# Shaping an antibody Fv against citrate lyase acyl carrier protein

The target, citrate lyase acyl carrier protein from Sporomusaceae: MVLQTTAQAGTLESSDVMITVSPLPAGSGVEMELTSVVMKQYGEQIRSLMLEMLQEAQLTDVKLLVNDRGALECTLRARLTTALRRSCDEA

The starting Fv: VH: QVQLQESGPGLVKPSETLSLTCTVSGYSITKHLGVNWIRQPFGKGLEWMGYIDSGGRTYFNPSLKNRVTISRDTSKNQFSLKLSSVTAADTAVYYCARDGYFTSIAYWGQGTTVTVSS VL: DIQMTQSPSSLSASVGDRVTITCRASQDIDDNLNWYQQKPGKAPKLLIYYYGVLQSGVPSRFSGSGSGTDYTFTISSLQPEDIATYFCQQDFDFPFTFGGGTKLEIK

Computed backbone of the complex, before any changes:
């Protein structure tokens, strides 16, 4: 999977998540900004899920903005998947 | 590889509680891949019953009117489903299914049939 | 709840035919649509996710397309082993919901 452009998925509505993905130059690593209404309880789980998905996609140089409004794990996965696919399709 | 296997009694009497176990092998249920329970009445469509995530958070289909409980036992690498106050309408094949990284409901168990009958 | 309307409910075709099955969502599901194959007595098997991405090991004769509320599943050249019931499913929002299924038979 190769990211071509900045792309976004999801909403800021209750129980959803807005995710923005951007390619970064080679060697940058992963940059993640996570905001969540459940940060205290689930912030590390959300961060770990996002990183595992990027690793599974073999993406090493990516900026992620995650604004979570209480999304369940499956919703987090779905929104990141959509954002990643959109980033690839704009090439 | 990753396998999921449902088990439990094949026959349950009306008004009792249906109790099923999903045993997982080839992956730890503490990973970031949640589990769904789905059922299929014989010759009919699929109904999503609920979900438990890797952190233990649950969400249940409102159509089941709070009759559903989903839990897990991390020491046994197992998920459990309980459905209370069953009727003949609850006769179905019951599946557990794990998410994939990029999709929901990716890897299914073989299913177990539950008949609700006196 | 997001309702998934699948058509036709049954379909009969010859080996080598192009087969098309449709699925309509009651609201925009933002491409969050999966397709499953279920052979008699077996669990469903994921074929396609994110409306058009083939799951690993799925033959290239299977494809998906669509957007918004309208999605299509295609078998480009029907094979005898494709006898099954096919389901669409949305994973955009809870509760997840499935289409009613399409039973595919060989003439």
């Amino acid at each position: 999977m190769v990211l071509q452009t900045t792309a976004q998925a999801g909403t800021l509505e209750s129980s959803d998540v807005m995710i923005t993905v951007s390619p970064l130059p080679a060697g940058s690593g992963v940059e993640m900004e996570l905001t969540s209404v459940v940060m205290k309880q689930y912030g590390e789980q959300i961060r770990s899920l996002m990183l595992e998905m990027l690793q599974e996609a073999q993406l090493t140089d990516v900026k992620l903005l995650v604004n979570d409004r209480g999304a369940l794990e499956c919703t987090l996965r779905a929104r990141l998947t959509t954002a990643l696919r959109r980033s690839c399709d704009e090439a | 590889q990753v396998q999921l296997q449902e088990s439990g009694p094949g026959l349950v009497k009306p008004s009792e509680t249906l109790s099923l176990t999903c045993t997982v092998s080839g992956y730890s249920i503490t990973k970031h891949l949640g589990v769904n329970w789905i059922r299929q009445p014989f010759g009919k469509g699929l109904e999503w019953m609920g979900y438990i995530d890797s952190g233990g958070r649950t969400y249940f289909n409102p159509s089941l009117k709070n009759r559903v409980t989903i839990s897990r036992d991390t020491s046994k690498n197992q998920f459990s489903l309980k459905l209370s106050s069953v009727t003949a309408a609850d006769t179905a094949v019951y599946y557990c299914a794990r998410d994939g990284y990029f999709t929901s409901i990716a890897y299914w168990g073989q299913g177990t049939t539950v008949t609700v009958s006196s | 709840d997001i309702q998934m309307t699948q058509s036709p409910s049954s379909l009969s075709a010859s080996v080598g035919d192009r087969v098309t099955i449709t699925c309509r969502a009651s609201q925009d599901i933002d491409d969050n649509l999966n397709w499953y194959q279920q052979k008699p007595g077996k669990a469903p098997k994921l074929l396609i996710y994110y409306y058009g991405v083939l799951q690993s090991g799925v033959p290239s004769r299977f494809s998906g397309s669509g957007s918004g509320t309208d999605y299509t599943f295609t078998i480009s050249s029907l094979q005898p082993e494709d006898i099954a019931t096919y389901f669409c499913q949305q994973d955009f929002d809870f509760p997840f919901t499935f289409g009613g299924g399409t039973k595919l038979e060989i003439k």

The site is mostly helical. The heavy chain meets target residues from Y42 to A57, along with E73, R77 and T81. The light chain meets target R79, T82, R85 and R86, and both chains touch target L72 and C74.

All structures and outcomes here are computed, and none has been tested experimentally. Numbering is sequential along each chain. Each design is compared with the reference, the best design so far, which begins as the starting Fv.

## Design 1

Problem: Light-chain D30 in CDR-L1 forms a salt bridge with target R86. What does D30Y do?

Solution: Predicted binding is about the same, and the reference stays. The tyrosine only grazes target T82 and R86, suggesting that the salt bridge contributes little.

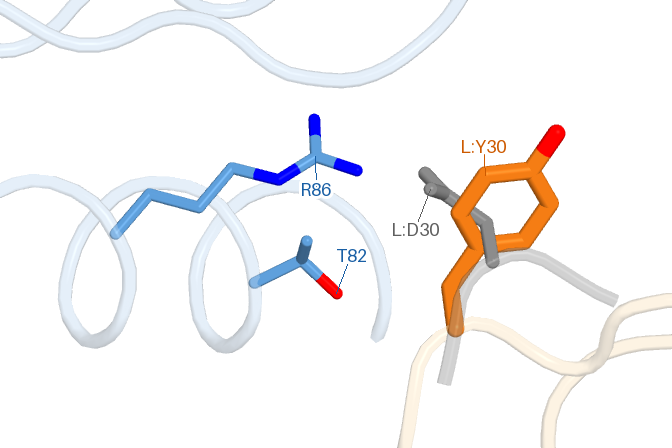
Light-chain D30Y beside target T82 and R86, with the old side chain gray, the new one orange and target residues blue. Each close-up shows one of several predicted models, with close polar atoms joined by dashes; some don't hold up in repeat predictions, and the text doesn't count them.

## Design 2

Problem: Heavy-chain D53 in CDR-H2 lies against another acid, target E73. How does D53A fare?

Solution: It is predicted to weaken binding greatly, and no reliable pose emerges. The contacts do not explain this, though the aspartate may help shape its loop.

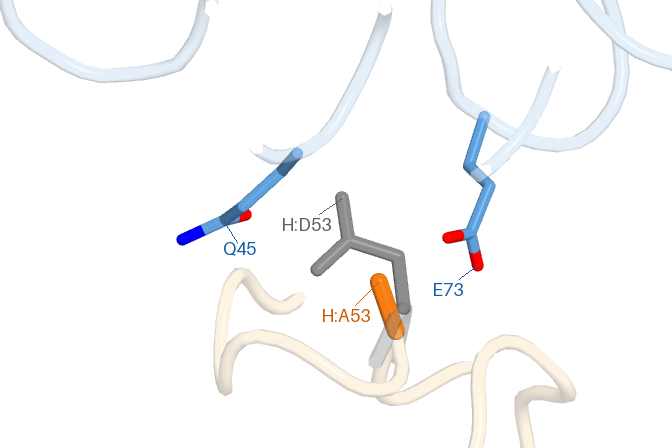
Heavy-chain D53A with target Q45 and E73.

## Design 3

Problem: Heavy-chain H32 in CDR-H1 touches target Q45, S48, L49 and E52, hydrogen bonding to S48 and, through its backbone, to target R77. What follows from H32S?

Solution: Binding is predicted to strengthen, and this becomes the reference. The serine rests against target L49 and hydrogen bonds to its backbone and to target E52. A small polar residue probably fits this helix better than a ring.

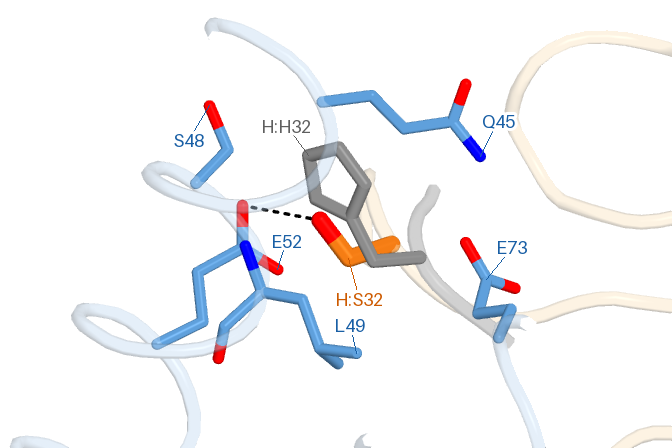
Heavy-chain H32S with target Q45, S48, L49 and E52.

## Design 4

Problem: Heavy-chain L33 in CDR-H1 makes no lasting target contact. Does L33F matter?

Solution: The mutation is predicted to strengthen binding and is kept. The ring lies against target R77, plausibly in a cation–π interaction, and the backbone of heavy-chain S32 gains a hydrogen bond to that arginine.

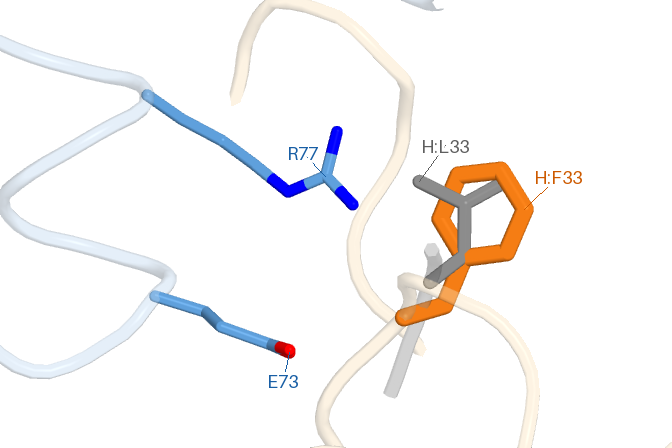
Heavy-chain L33F with target E73 and R77.

## Design 5

Problem: Heavy-chain D53 sits against target E73, while heavy-chain G55 brushes target Y42, Q45 and E73. What do D53Y and G55Q do together?

Solution: They are predicted to weaken binding sharply, leaving the pose uncertain. Either larger residue could distort CDR-H2, and their effects cannot be separated.

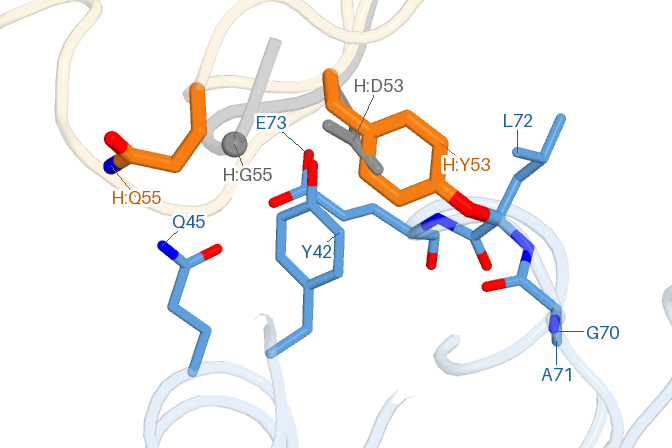
Heavy-chain D53Y and G55Q with target Y42, Q45 and E73.

## Design 6

Problem: Heavy-chain G34 in CDR-H1 just reaches target E73. What happens with G34S?

Solution: Binding is predicted to weaken. The serine hydrogen bonds to target E73, but heavy-chain F33 leaves target R77 and heavy-chain F102 loses its backbone hydrogen bond to target T81. Even a small side chain here may displace its neighbors.

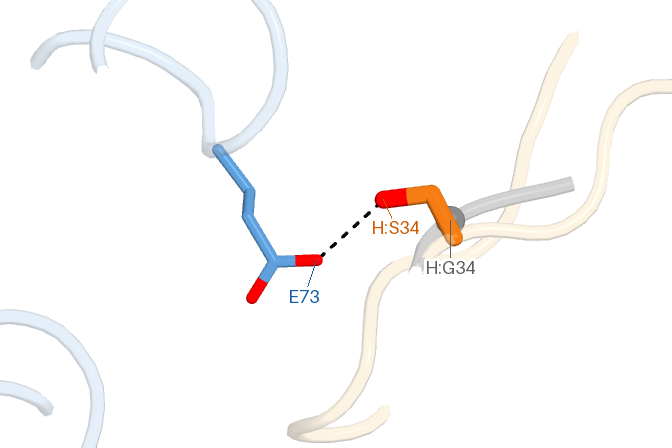
Heavy-chain G34S with target E73.

## Design 7

Problem: In CDR-H2, heavy-chain D53 touches target E73, while heavy-chain R57 lies along target Y42 and L72 and hydrogen bonds to the backbone of target A71. How does D53S with R57D fare?

Solution: The pair is predicted to weaken binding greatly and yields no dependable pose. Either mutation could be responsible, with the short aspartate probably unable to replace the arginine's contacts.

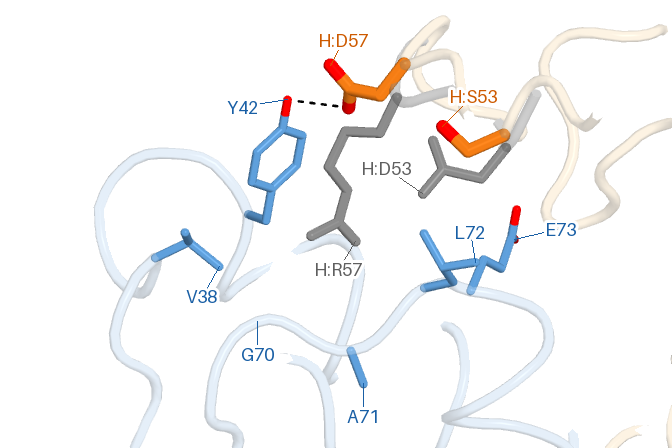
Heavy-chain D53S and R57D with target Y42, A71, L72 and E73.

## Design 8

Problem: Heavy-chain R57 contacts target Y42, A71 and L72. What is the effect of R57K?

Solution: Binding is predicted to weaken sharply. Lysine merely skims target Y42 and loses the other two contacts. Positive charge alone seems insufficient without arginine's flat, hydrogen-bonding guanidinium group.

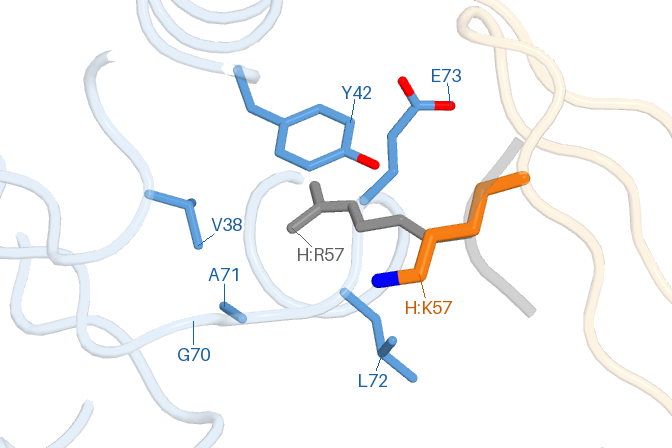
Heavy-chain R57K with target Y42, A71 and L72.

## Design 9

Problem: Heavy-chain Y51 in CDR-H2 covers target L72 and C74 and hydrogen bonds to the latter's backbone. What does Y51H do?

Solution: It is predicted to weaken binding greatly. Histidine holds no stable target contact, and heavy-chain R57 loses target A71 and L72. Tyrosine's longer reach probably anchors this patch.

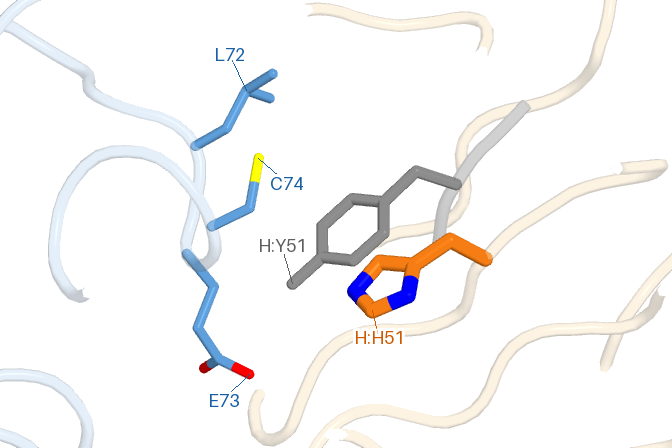
Heavy-chain Y51H with target L72, E73 and C74.

## Design 10

Problem: Heavy-chain D99 in CDR-H3 lightly touches target C74 and R77. What follows from D99T?

Solution: Binding is predicted to weaken severely, and the Fv cannot be placed reliably. Such light contacts do not explain the loss. The aspartate pairs with target R77 in the starting Fv, so its charge may still matter.

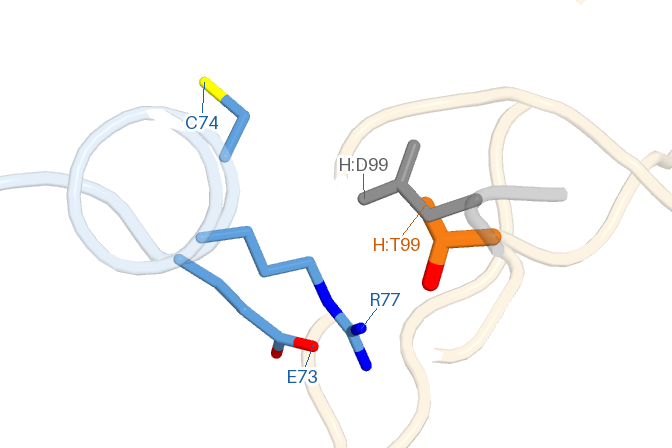
Heavy-chain D99T with target E73, C74 and R77.

## Design 11

Problem: Heavy-chain D53 touches target E73. Heavy-chain F102 in CDR-H3 rests on target M53, E56 and A57, its backbone bonding to target T81. How does D53H with F102S fare?

Solution: Together they are predicted to weaken binding greatly, with no trustworthy pose. Losing the ring probably uncovers a partly hydrophobic patch, but its share of the loss is unknown.

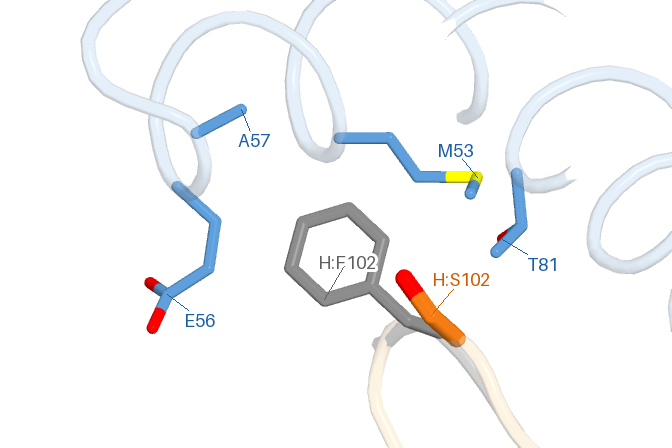
Heavy-chain F102S, overlaid on the reference pose, with target M53, E56, A57 and T81.

## Design 12

Problem: Light-chain D30 still pairs with target R86. What does D30Y do now that the reference carries heavy-chain H32S and L33F?

Solution: This time it is predicted to weaken binding. The tyrosine again only grazes target T82 and R86, so the contacts leave the difference from design 1 unexplained.

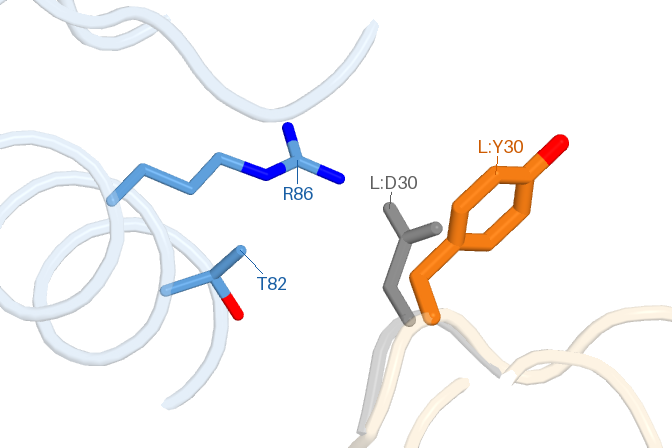
Light-chain D30Y with target T82 and R86.

## Design 13

Problem: Heavy-chain D53 lies close to the like charge of target E73. What does D53H do alone?

Solution: It is predicted to weaken binding sharply, leaving the pose unresolved, so design 11 cannot establish the value of heavy-chain F102. With both alanine and histidine faring poorly, the aspartate may have a structural role that outweighs any repulsion.

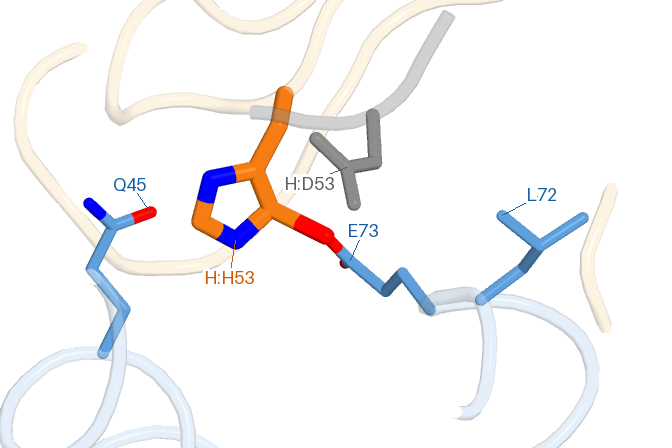
Heavy-chain D53H with target Q45, L72 and E73.

## Design 14

Problem: Heavy-chain R57 spans target Y42, L72 and the backbone of A71. How does R57Y fare?

Solution: Binding is predicted to weaken greatly. Of those three target contacts, tyrosine keeps only L72. As with lysine, the likely problem is that it cannot match arginine's combined packing and hydrogen bonding.

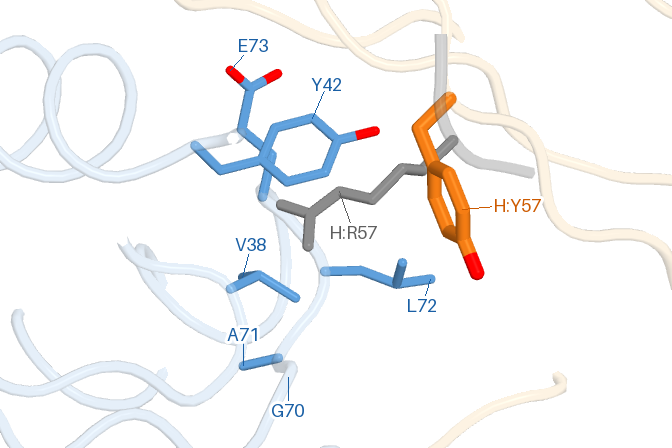
Heavy-chain R57Y with target Y42, A71 and L72.

## Design 15

Problem: In CDR-L3, light-chain D91 brushes target A78, while light-chain F92 meets target R79 through packing and a backbone hydrogen bond. What do D91Y and F92Y do together?

Solution: They are predicted to strengthen binding, and both enter the reference. Light-chain Y91 settles against target A78, light-chain Y92 keeps the earlier contacts, and heavy-chain F102 gains packing against target T81. Covering the nonpolar alanine is a plausible reason, though neither mutation is tested alone.

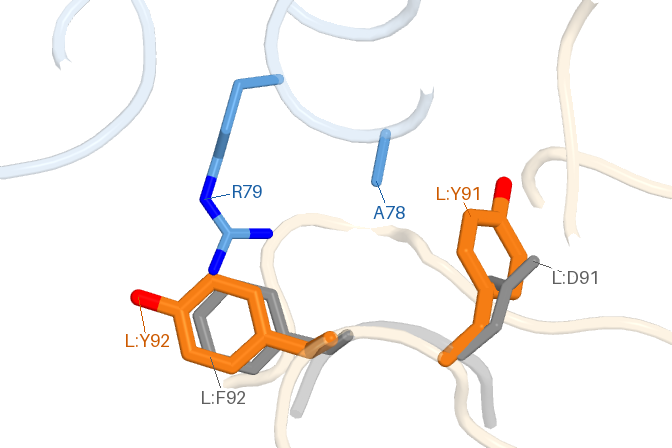
Light-chain D91Y and F92Y with target A78 and R79.

## Design 16

Problem: Heavy-chain S104 in CDR-H3 just reaches target C74, and light-chain Y50 in CDR-L2 lies against target T82 and R85. What follows from S104Y with Y50F?

Solution: The pair is predicted to weaken binding greatly. Heavy-chain Y104 presses against target R77 and A78 and hydrogen bonds to their backbones, while light-chain F50 keeps its packing. Heavy-chain F102, however, loses its hydrogen bond to target T81. Crowding of CDR-H3 or the missing light-chain hydroxyl could be responsible.

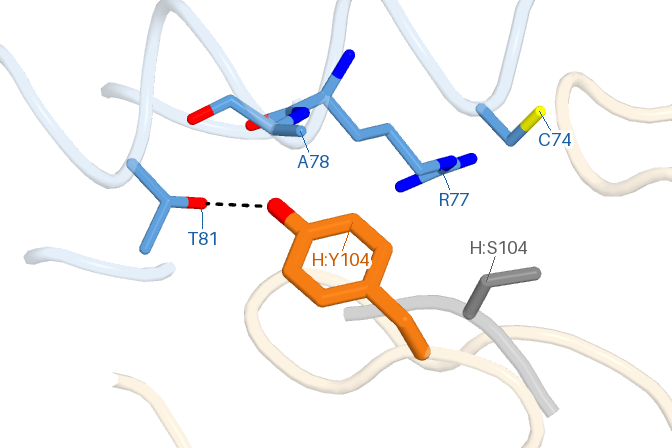
Heavy-chain S104Y with target C74, R77, A78 and T81.

## Design 17

Problem: Light-chain D30 retains its salt bridge with target R86. What does D30A do?

Solution: Predicted binding is essentially unchanged, so the reference stays. Alanine scarcely reaches target T82 and R86. The bridge appears dispensable, which suggests that the loss in design 12 comes from the tyrosine itself.

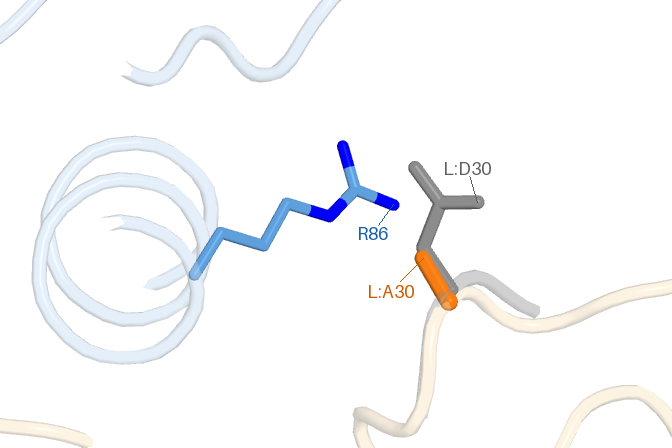
Light-chain D30A with target R86.

## What this target wants

Design 15 is the best overall, carrying heavy-chain H32S and L33F with light-chain D91Y and F92Y. Its interface is confidently modelled, and it is predicted to bind far more strongly than the starting Fv.

Its sequence: VH: QVQLQESGPGLVKPSETLSLTCTVSGYSITKSFGVNWIRQPFGKGLEWMGYIDSGGRTYFNPSLKNRVTISRDTSKNQFSLKLSSVTAADTAVYYCARDGYFTSIAYWGQGTTVTVSS VL: DIQMTQSPSSLSASVGDRVTITCRASQDIDDNLNWYQQKPGKAPKLLIYYYGVLQSGVPSRFSGSGSGTDYTFTISSLQPEDIATYFCQQYYDFPFTFGGGTKLEIK

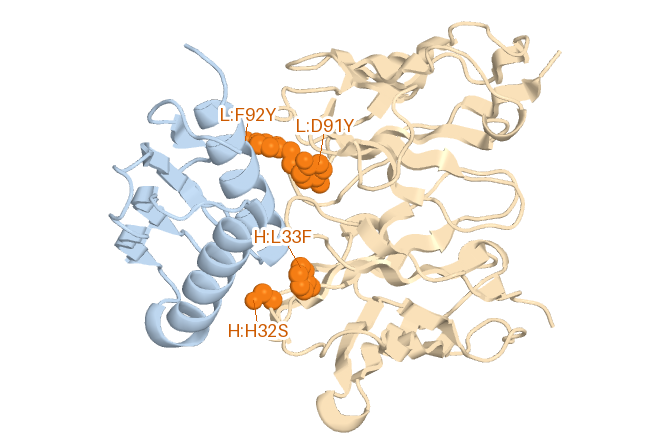
The final complex, with the target pale blue, the binder pale orange and the changed side chains as orange spheres.

Around target A71 to C74, the predictions favor keeping heavy-chain Y51, D53 and R57. The tyrosine and arginine each combine packing with a hydrogen bond to the target backbone, while the aspartate's role is less clear. Heavy-chain D99 is also worth keeping despite its sparse contacts.

Along the helices, the predictions favor a small polar residue at heavy-chain 32, facing target L49 and E52, and an aromatic ring at heavy-chain 33, against target R77. They also favor tyrosines together at light-chain 91 and 92, over target A78 and R79. Heavy-chain F102 and light-chain Y50 add aromatic packing, though neither is tested alone. Light-chain 30 tolerates alanine, but tyrosine is less safe.

The predictions argue against adding a side chain at heavy-chain G34, treating lysine as a substitute for heavy-chain R57, or combining heavy-chain S104Y with light-chain Y50F.